The target is a nuclear transport factor 2 family protein from Planctomycetota.

Target sequence: MPLTPAQSQAFADRWYAAWNSHSIDAIMACYDERIEHSSPFIKRYNNSDDLALRGKPAVRDYFARALERNPTLRFDPMFVTTGLESVILVYRRMSGDLAAEIFFLSPEGLIARSVSHYG

Starting nanobody, numbered sequentially along the chain: QVQLVESGGGLVQAGGSLRLSCAASGSDIEKAVMGWYRQAPGKQRELVAAINGGGRTIYADSVKGRFTISRDNAKNTVYLQMNSLKPGDTAVYYCNLNEDPFDPEDNYWGQGTQVTVSS

Every gain, loss and tie described here is a computational estimate, and the structures too are computed rather than measured.

## Mutant 1: N52D

What happens when the binder's CDR2 gains a negative charge through N52D?

Result: The mutant ranks better than the start and becomes the running best. N52 hydrogen-bonds to the backbone of target M94, whereas D52 simply rests against M94 and T72. Binder R56 trades its salt bridge with target D76 for a bond to the T72 backbone, and binder P101 loses a backbone bond to target R69. The benefit may lie in this wider rearrangement.

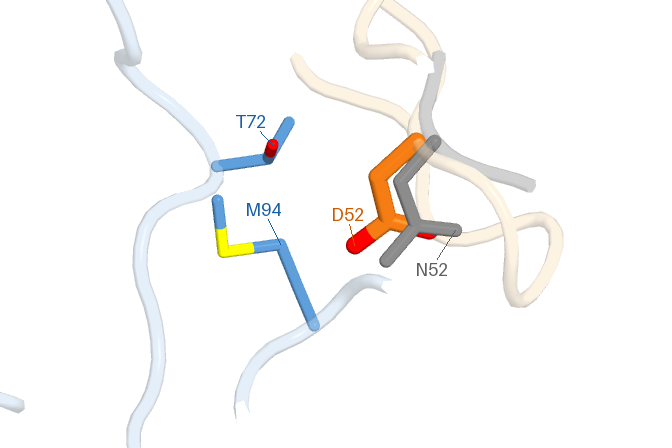
N52D beside target T72 and M94, with the old binder laid onto the new pose, the old side chain gray, the new one orange and target residues blue. The close-ups each come from a single predicted structure, whose polar contacts are dashed; the text counts only contacts that most of the models share.

## Mutant 2: F102Y

How does the binder's CDR3 respond to the extra hydroxyl of F102Y?

Result: The mutation is predicted to be severely damaging. F102 sits among target W19, F41, Y62, F63, A66, L73 and F75, a hydrophobic and largely aromatic pocket. Burying a hydroxyl there is plausibly costly, but the mutant cannot be placed reliably on the target, so its contacts are unknown.

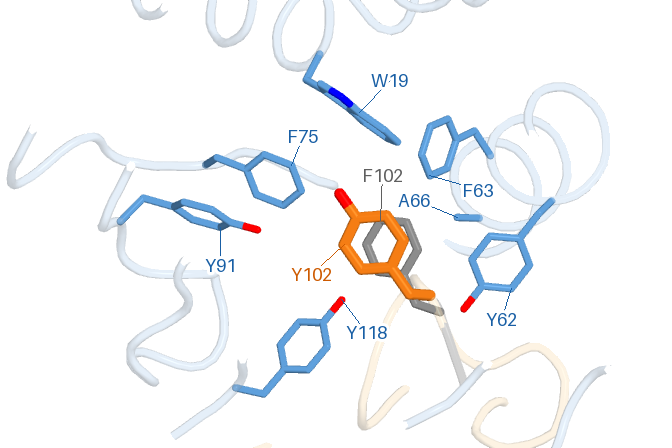
F102Y with target residues including W19, Y62, F63 and F75.

## Mutant 3: N98V

What comes of replacing a polar CDR3 side chain with a small hydrophobic one in N98V?

Result: This is computed to be favorable, and V98 is carried forward. N98 only grazes target R69, while valine packs against it, perhaps using the arginine's hydrocarbon stem. Binder P101 regains its backbone bond to R69 as binder D103 loses its own, and the salt bridge from binder K31 to target D97 disappears.

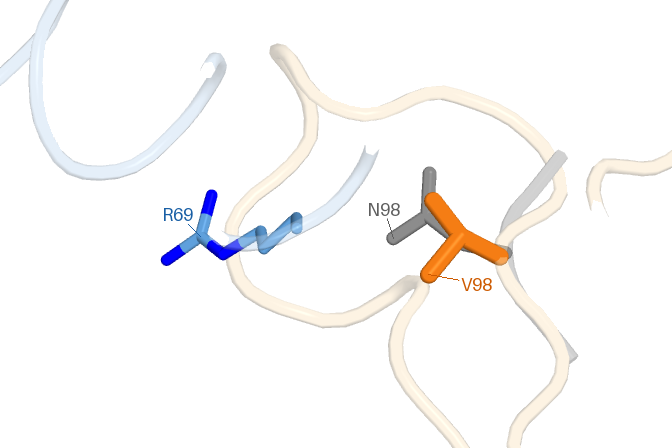
N98V next to target R69.

## Mutant 4: P104R

How does P104R, from a rigid ring to a long cation, fare in CDR3?

Result: It ranks worse than the running best. Both side chains lie against target R44 and Y45, and the arginine adds a backbone bond to target R65. New salt bridges form elsewhere, but binder P101 loses its bond to target R69 and binder E105 stops packing on R44. The loop may miss proline's stiffness, or the added charge may sit poorly beside R44.

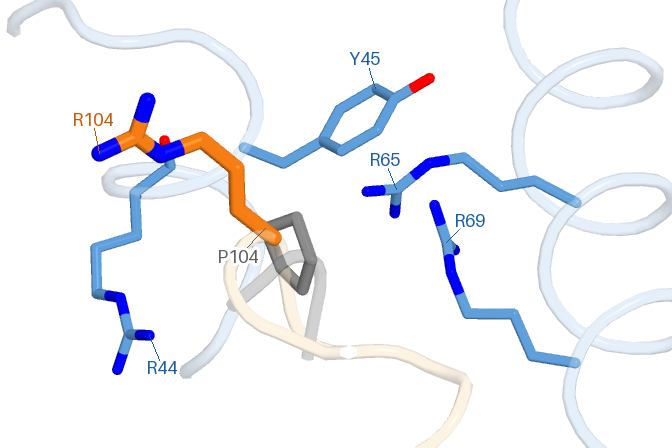
P104R among target R44, Y45, R65 and R69.

## Mutant 5: A50R and D103T

What if A50R in CDR2 is paired with D103T in CDR3?

Result: The pair is computed to be highly unfavorable, and no trustworthy complex emerges. Beforehand, binder A50 lightly brushes target P71 and T72, while binder D103 rests on target F41 and forms a salt bridge with R44. Crowding at position 50 or loss of that bridge could each be responsible.

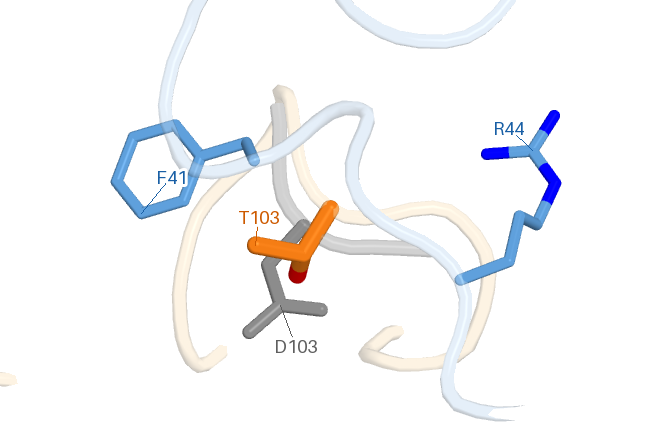
D103T with target F41 and R44.

## Mutant 6: A50W

What does a large aromatic ring do in CDR2 when A50W is made alone?

Result: The design ranks worse, so alanine stays. Tryptophan replaces a glancing contact with target P71 and T72 by packing on R69 and P71, and binder D103 gains a backbone bond to R69. These added contacts do not explain the decline, but they show that more contact need not mean a better design.

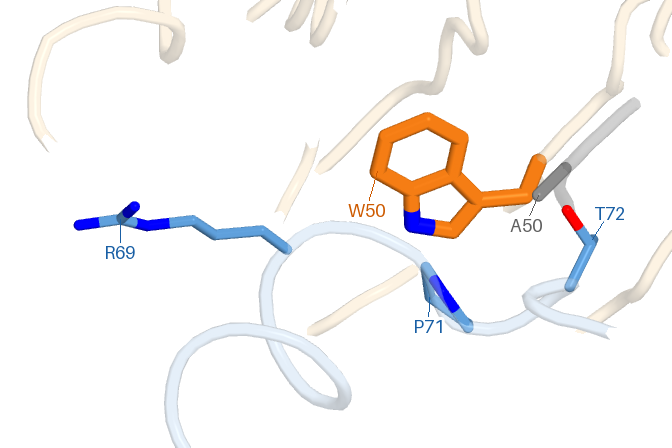
A50W near target R69, P71 and T72.

## Mutant 7: P101F and F102E

What follows when P101F and F102E change adjacent CDR3 residues together?

Result: The mutant ranks far worse. F101 lies against target N70, L73 and F75. E102 hydrogen-bonds to target S39, Y62 and Y118 but lacks the old ring's contacts with W19, F63 and A66, among others. Those bonds probably cannot repay the cost of a charge in a greasy pocket, though this mutant does not separate the two mutations.

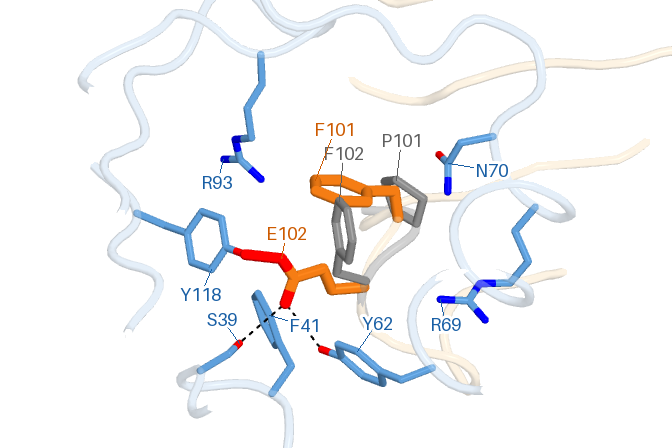
P101F and F102E with target residues including S39, Y62, N70 and Y118.

## Mutant 8: E99Y

Does exchanging an acid for an aromatic residue in CDR3, with E99Y, matter?

Result: It is predicted to be advantageous and joins the running best. Neither residue makes a persistent contact with the target here, and binder D52 loses its packing on target T72. The contacts leave this gain unexplained.

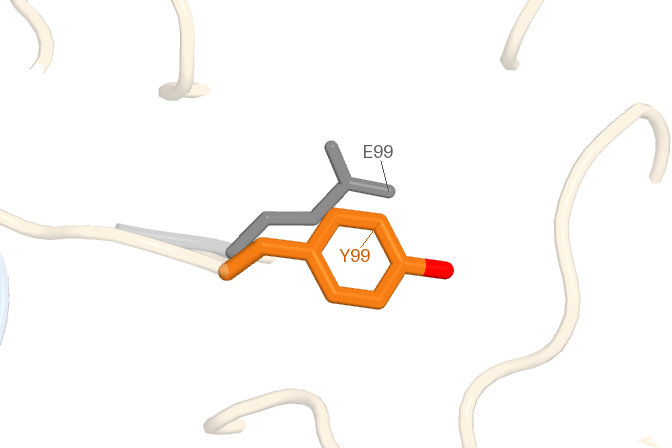
E99Y, with no target residue close enough to draw.

## Mutant 9: R56S and P104I

How do R56S in CDR2 and P104I in CDR3 perform together?

Result: They are predicted to be tolerated, ranking about level with the running best, and are not kept. Serine gives up the bond from binder R56 to the target T72 backbone, but also removes a positive charge near target R74. Isoleucine preserves proline's contacts with target R44 and Y45 and reaches R69. Gains and losses may cancel, or both mutations may matter little.

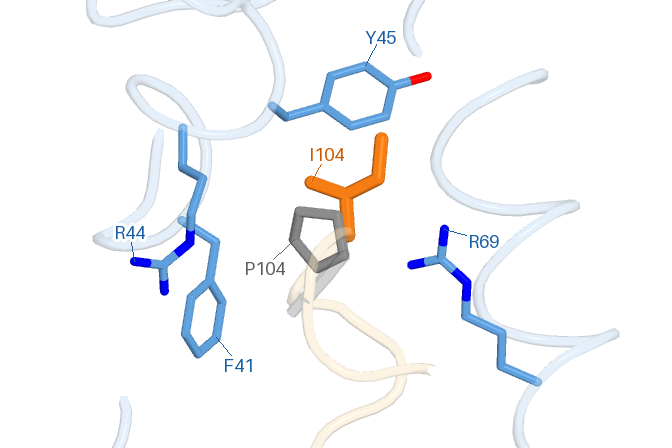
P104I with target F41, R44, Y45 and R69.

## Mutant 10: D52N and F102M

What happens when the reversion D52N accompanies F102M?

Result: The combination is computed to be strongly unfavorable. N52 sits more snugly on target T72 and M94 than D52 now does. Methionine retains target W19, F41 and A66 but no longer packs on Y62, F63, L73 or F75. A poorly filled pocket is a likely cause, although undoing the favorable N52D may contribute.

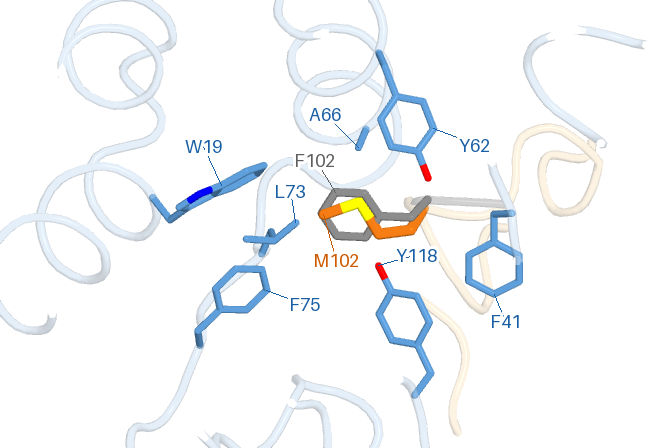
F102M with target residues including W19, F41, Y62 and A66.

## Mutant 11: F102E

How does F102E fare without a partner mutation?

Result: It ranks far worse. Glutamate touches target F41 and Y62 and hydrogen-bonds to Y118, but abandons W19, F63, A66, L73 and F75. This mutation alone is enough for a large decline, which supports the idea that the pocket needs a nonpolar occupant.

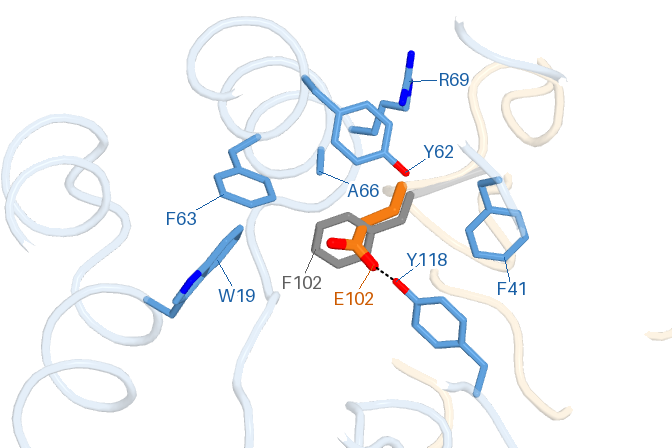
F102E with target residues including W19, F41, Y62 and Y118.

## Mutant 12: V98Y and P101N

What do V98Y and P101N, both adding polar groups to CDR3, bring?

Result: Together they are predicted to be very damaging. Y98 exchanges valine's contact with target R69 for packing on N70 and a hydrogen bond to T72. N101 adds a backbone bond to target N70 but loses proline's contact with A66. Binder R56 and I58 also lose their holds on target T72 and P71, respectively, suggesting a disturbance that spreads to CDR2.

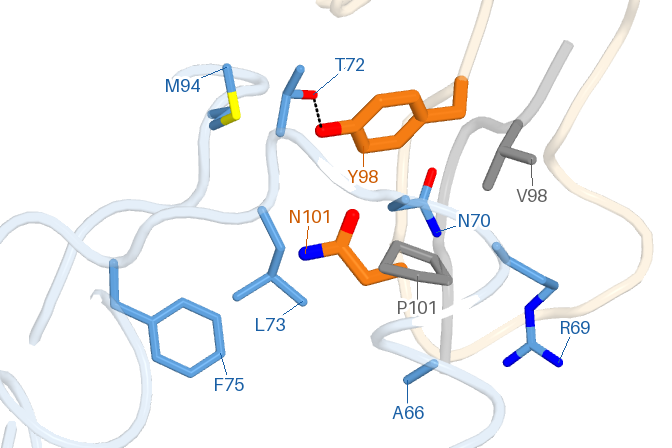
V98Y and P101N with target residues including A66, R69, N70 and T72.

## Mutant 13: I58V and D100N

What is the effect of trimming CDR2 with I58V while neutralizing a CDR3 acid with D100N?

Result: The pair is computed to be favorable, and both are carried forward. V58 keeps isoleucine's contacts with target P71 and T72. N100 stays on target F41 and packs against R93 in place of the former salt bridge. Binder A50 now meets target P71 and binder F102 reaches target Y118, so a closer overall fit may outweigh the lost charge pair.

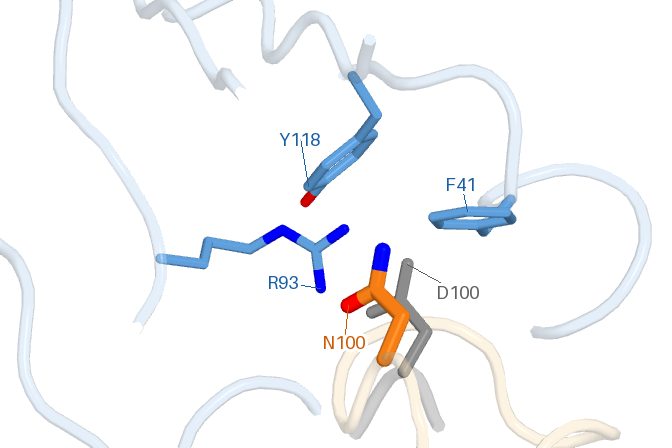
D100N beside target F41, R93 and Y118.

## Mutant 14: F102W

What does the target's pocket make of the larger ring in F102W?

Result: The mutant ranks worse. Tryptophan retains packing on target W19, F41, Y62, A66 and Y118 but loses F63, L73 and F75, and binder N100 slips off target R93. Shape appears to matter here as well as hydrophobicity.

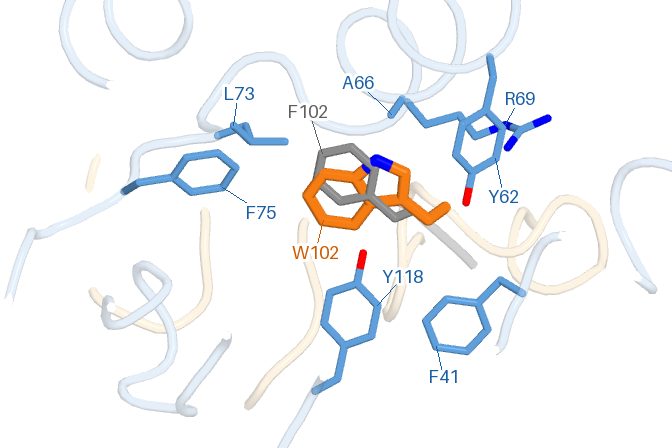
F102W with target residues including F41, Y62, L73 and F75.

## Mutant 15: G54A

Does adding a methyl group to CDR2 with G54A change anything?

Result: The effect is computed to be neutral, and the running best keeps glycine. Either residue merely skims target M94, consistent with a position at the margin of the interface.

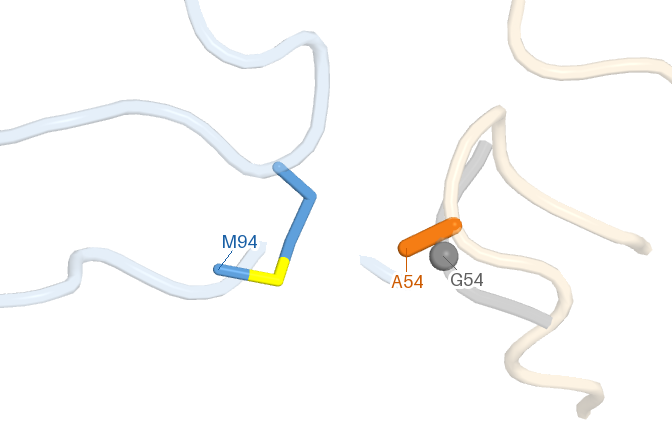
G54A near target M94.

## Mutant 16: V33H and D103V

How does V33H in CDR1 combine with D103V in CDR3?

Result: The design ranks far worse. Histidine expands valine's contact with target N70 into hydrogen bonds to N70 and T72, plus packing that includes P71. V103 stays on target F41 but cannot form aspartate's salt bridge with R44, and binder F102 loses F41. These losses may outweigh the new bonds, though either mutation could be at fault.

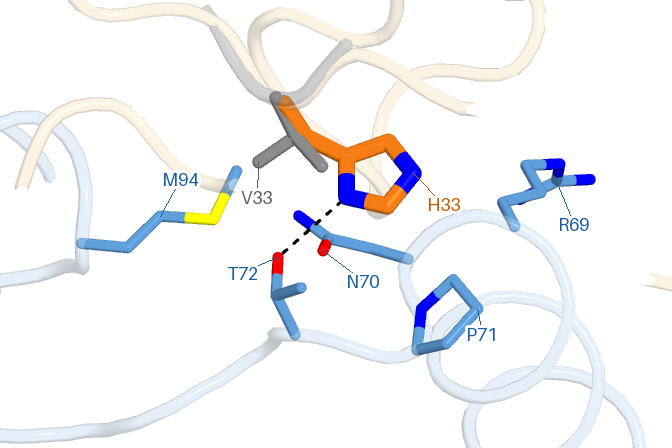
V33H with target R69, N70, P71, T72 and M94.

## Mutant 17: E105R

What happens when E105R reverses a charge in CDR3?

Result: The reversal is predicted to be tolerated, with no real change in rank, and is not adopted. Binder E105 forms a salt bridge with target R44, while arginine finds no lasting partner. That bridge seems dispensable, perhaps because binder D103 also pairs with R44.

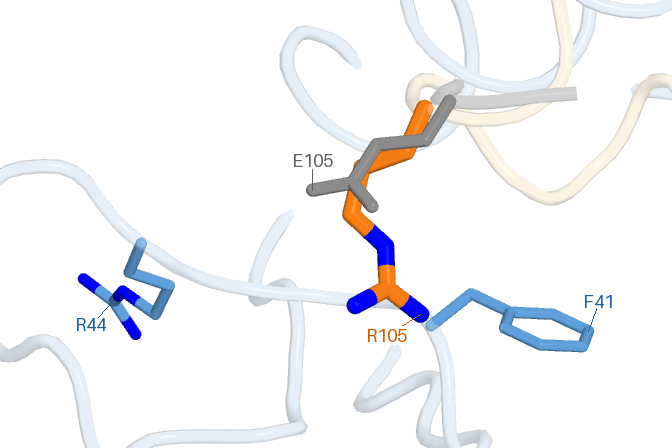
E105R with target F41 and R44.

## Mutant 18: G53A and R56H

Where do the CDR2 mutations G53A and R56H leave the design?

Result: It ranks better and becomes the running best. Alanine makes faint contact with target M94 and S95, where glycine has no stable contact. Histidine only brushes target T72, giving up arginine's bond to that backbone and its packing on T72 and R74. Relief of repulsion from R74 could help, but R56S also removes that charge in a mutant that only ties, so the credit remains uncertain.

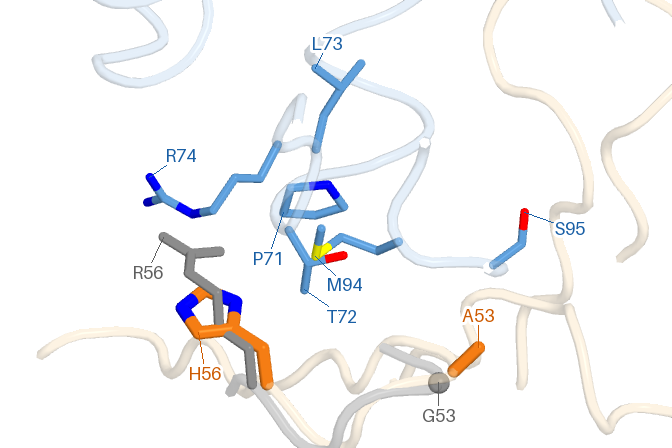
G53A and R56H with target residues including T72, R74, M94 and S95.

## Mutant 19: V58M and D103V

What if D103V is paired with V58M in CDR2?

Result: This pairing is predicted to be highly damaging. Methionine makes only slight contact with target P71 and T72, where valine packs. V103 again forfeits the salt bridge to target R44, binder F102 again loses target F41, and binder Y99 loses a backbone bond to target R93. The repetition casts suspicion on D103V, although it is never tested alone.

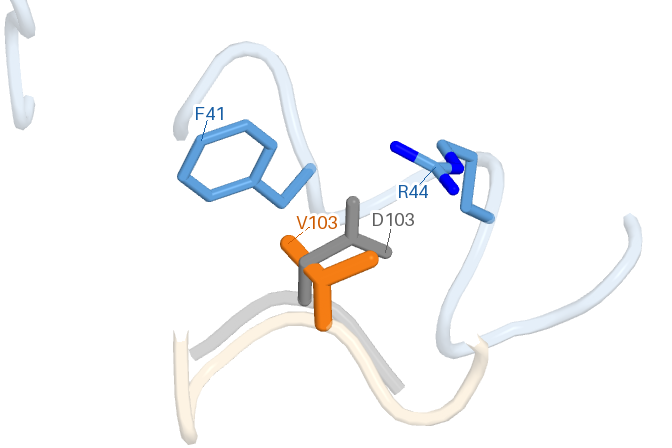
D103V beside target F41 and R44.

## The overall best

Mutant 18 is the best design, carrying N52D, G53A, R56H, I58V, N98V, E99Y and D100N. It ranks far better than the start, and its interface is predicted with confidence.

Final sequence: QVQLVESGGGLVQAGGSLRLSCAASGSDIEKAVMGWYRQAPGKQRELVAAIDAGGHTVYADSVKGRFTISRDNAKNTVYLQMNSLKPGDTAVYYCNLVYNPFDPEDNYWGQGTQVTVSS

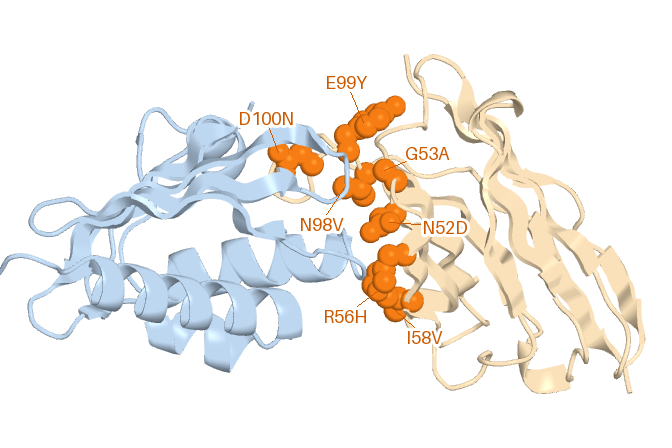
The whole final complex, with the target pale blue, the binder pale orange and side chains that differ from the start as orange spheres.

## What this target wants

Above all, the predictions favor phenylalanine at binder position 102, filling the pocket of target W19, F41, Y62, F63, A66, L73, F75 and Y118. Tyrosine, glutamate and tryptophan each rank lower on their own, as does methionine in a double mutant.

Around that anchor, the favored CDR3 has a small hydrophobic V98 against target R69, P101 against target A66, N70 and L73, a neutral N100 beside target F41 and R93, and an acidic D103 paired with target R44. The evidence for positions 100, 101 and 103 comes only from paired mutations. Tyrosine is preferred to glutamate at binder position 99 for unclear reasons, while positions 54 and 105 accept the substitutions tried.

In CDR2, the predictions favor modest side chains facing target P71, T72 and M94: binder A50, D52 and V58, with A53 and H56 beneficial as a pair. They argue against bulk at binder position 50, arginine at 104, removing the acid at 103 and, most clearly, putting a polar or charged group in place of F102.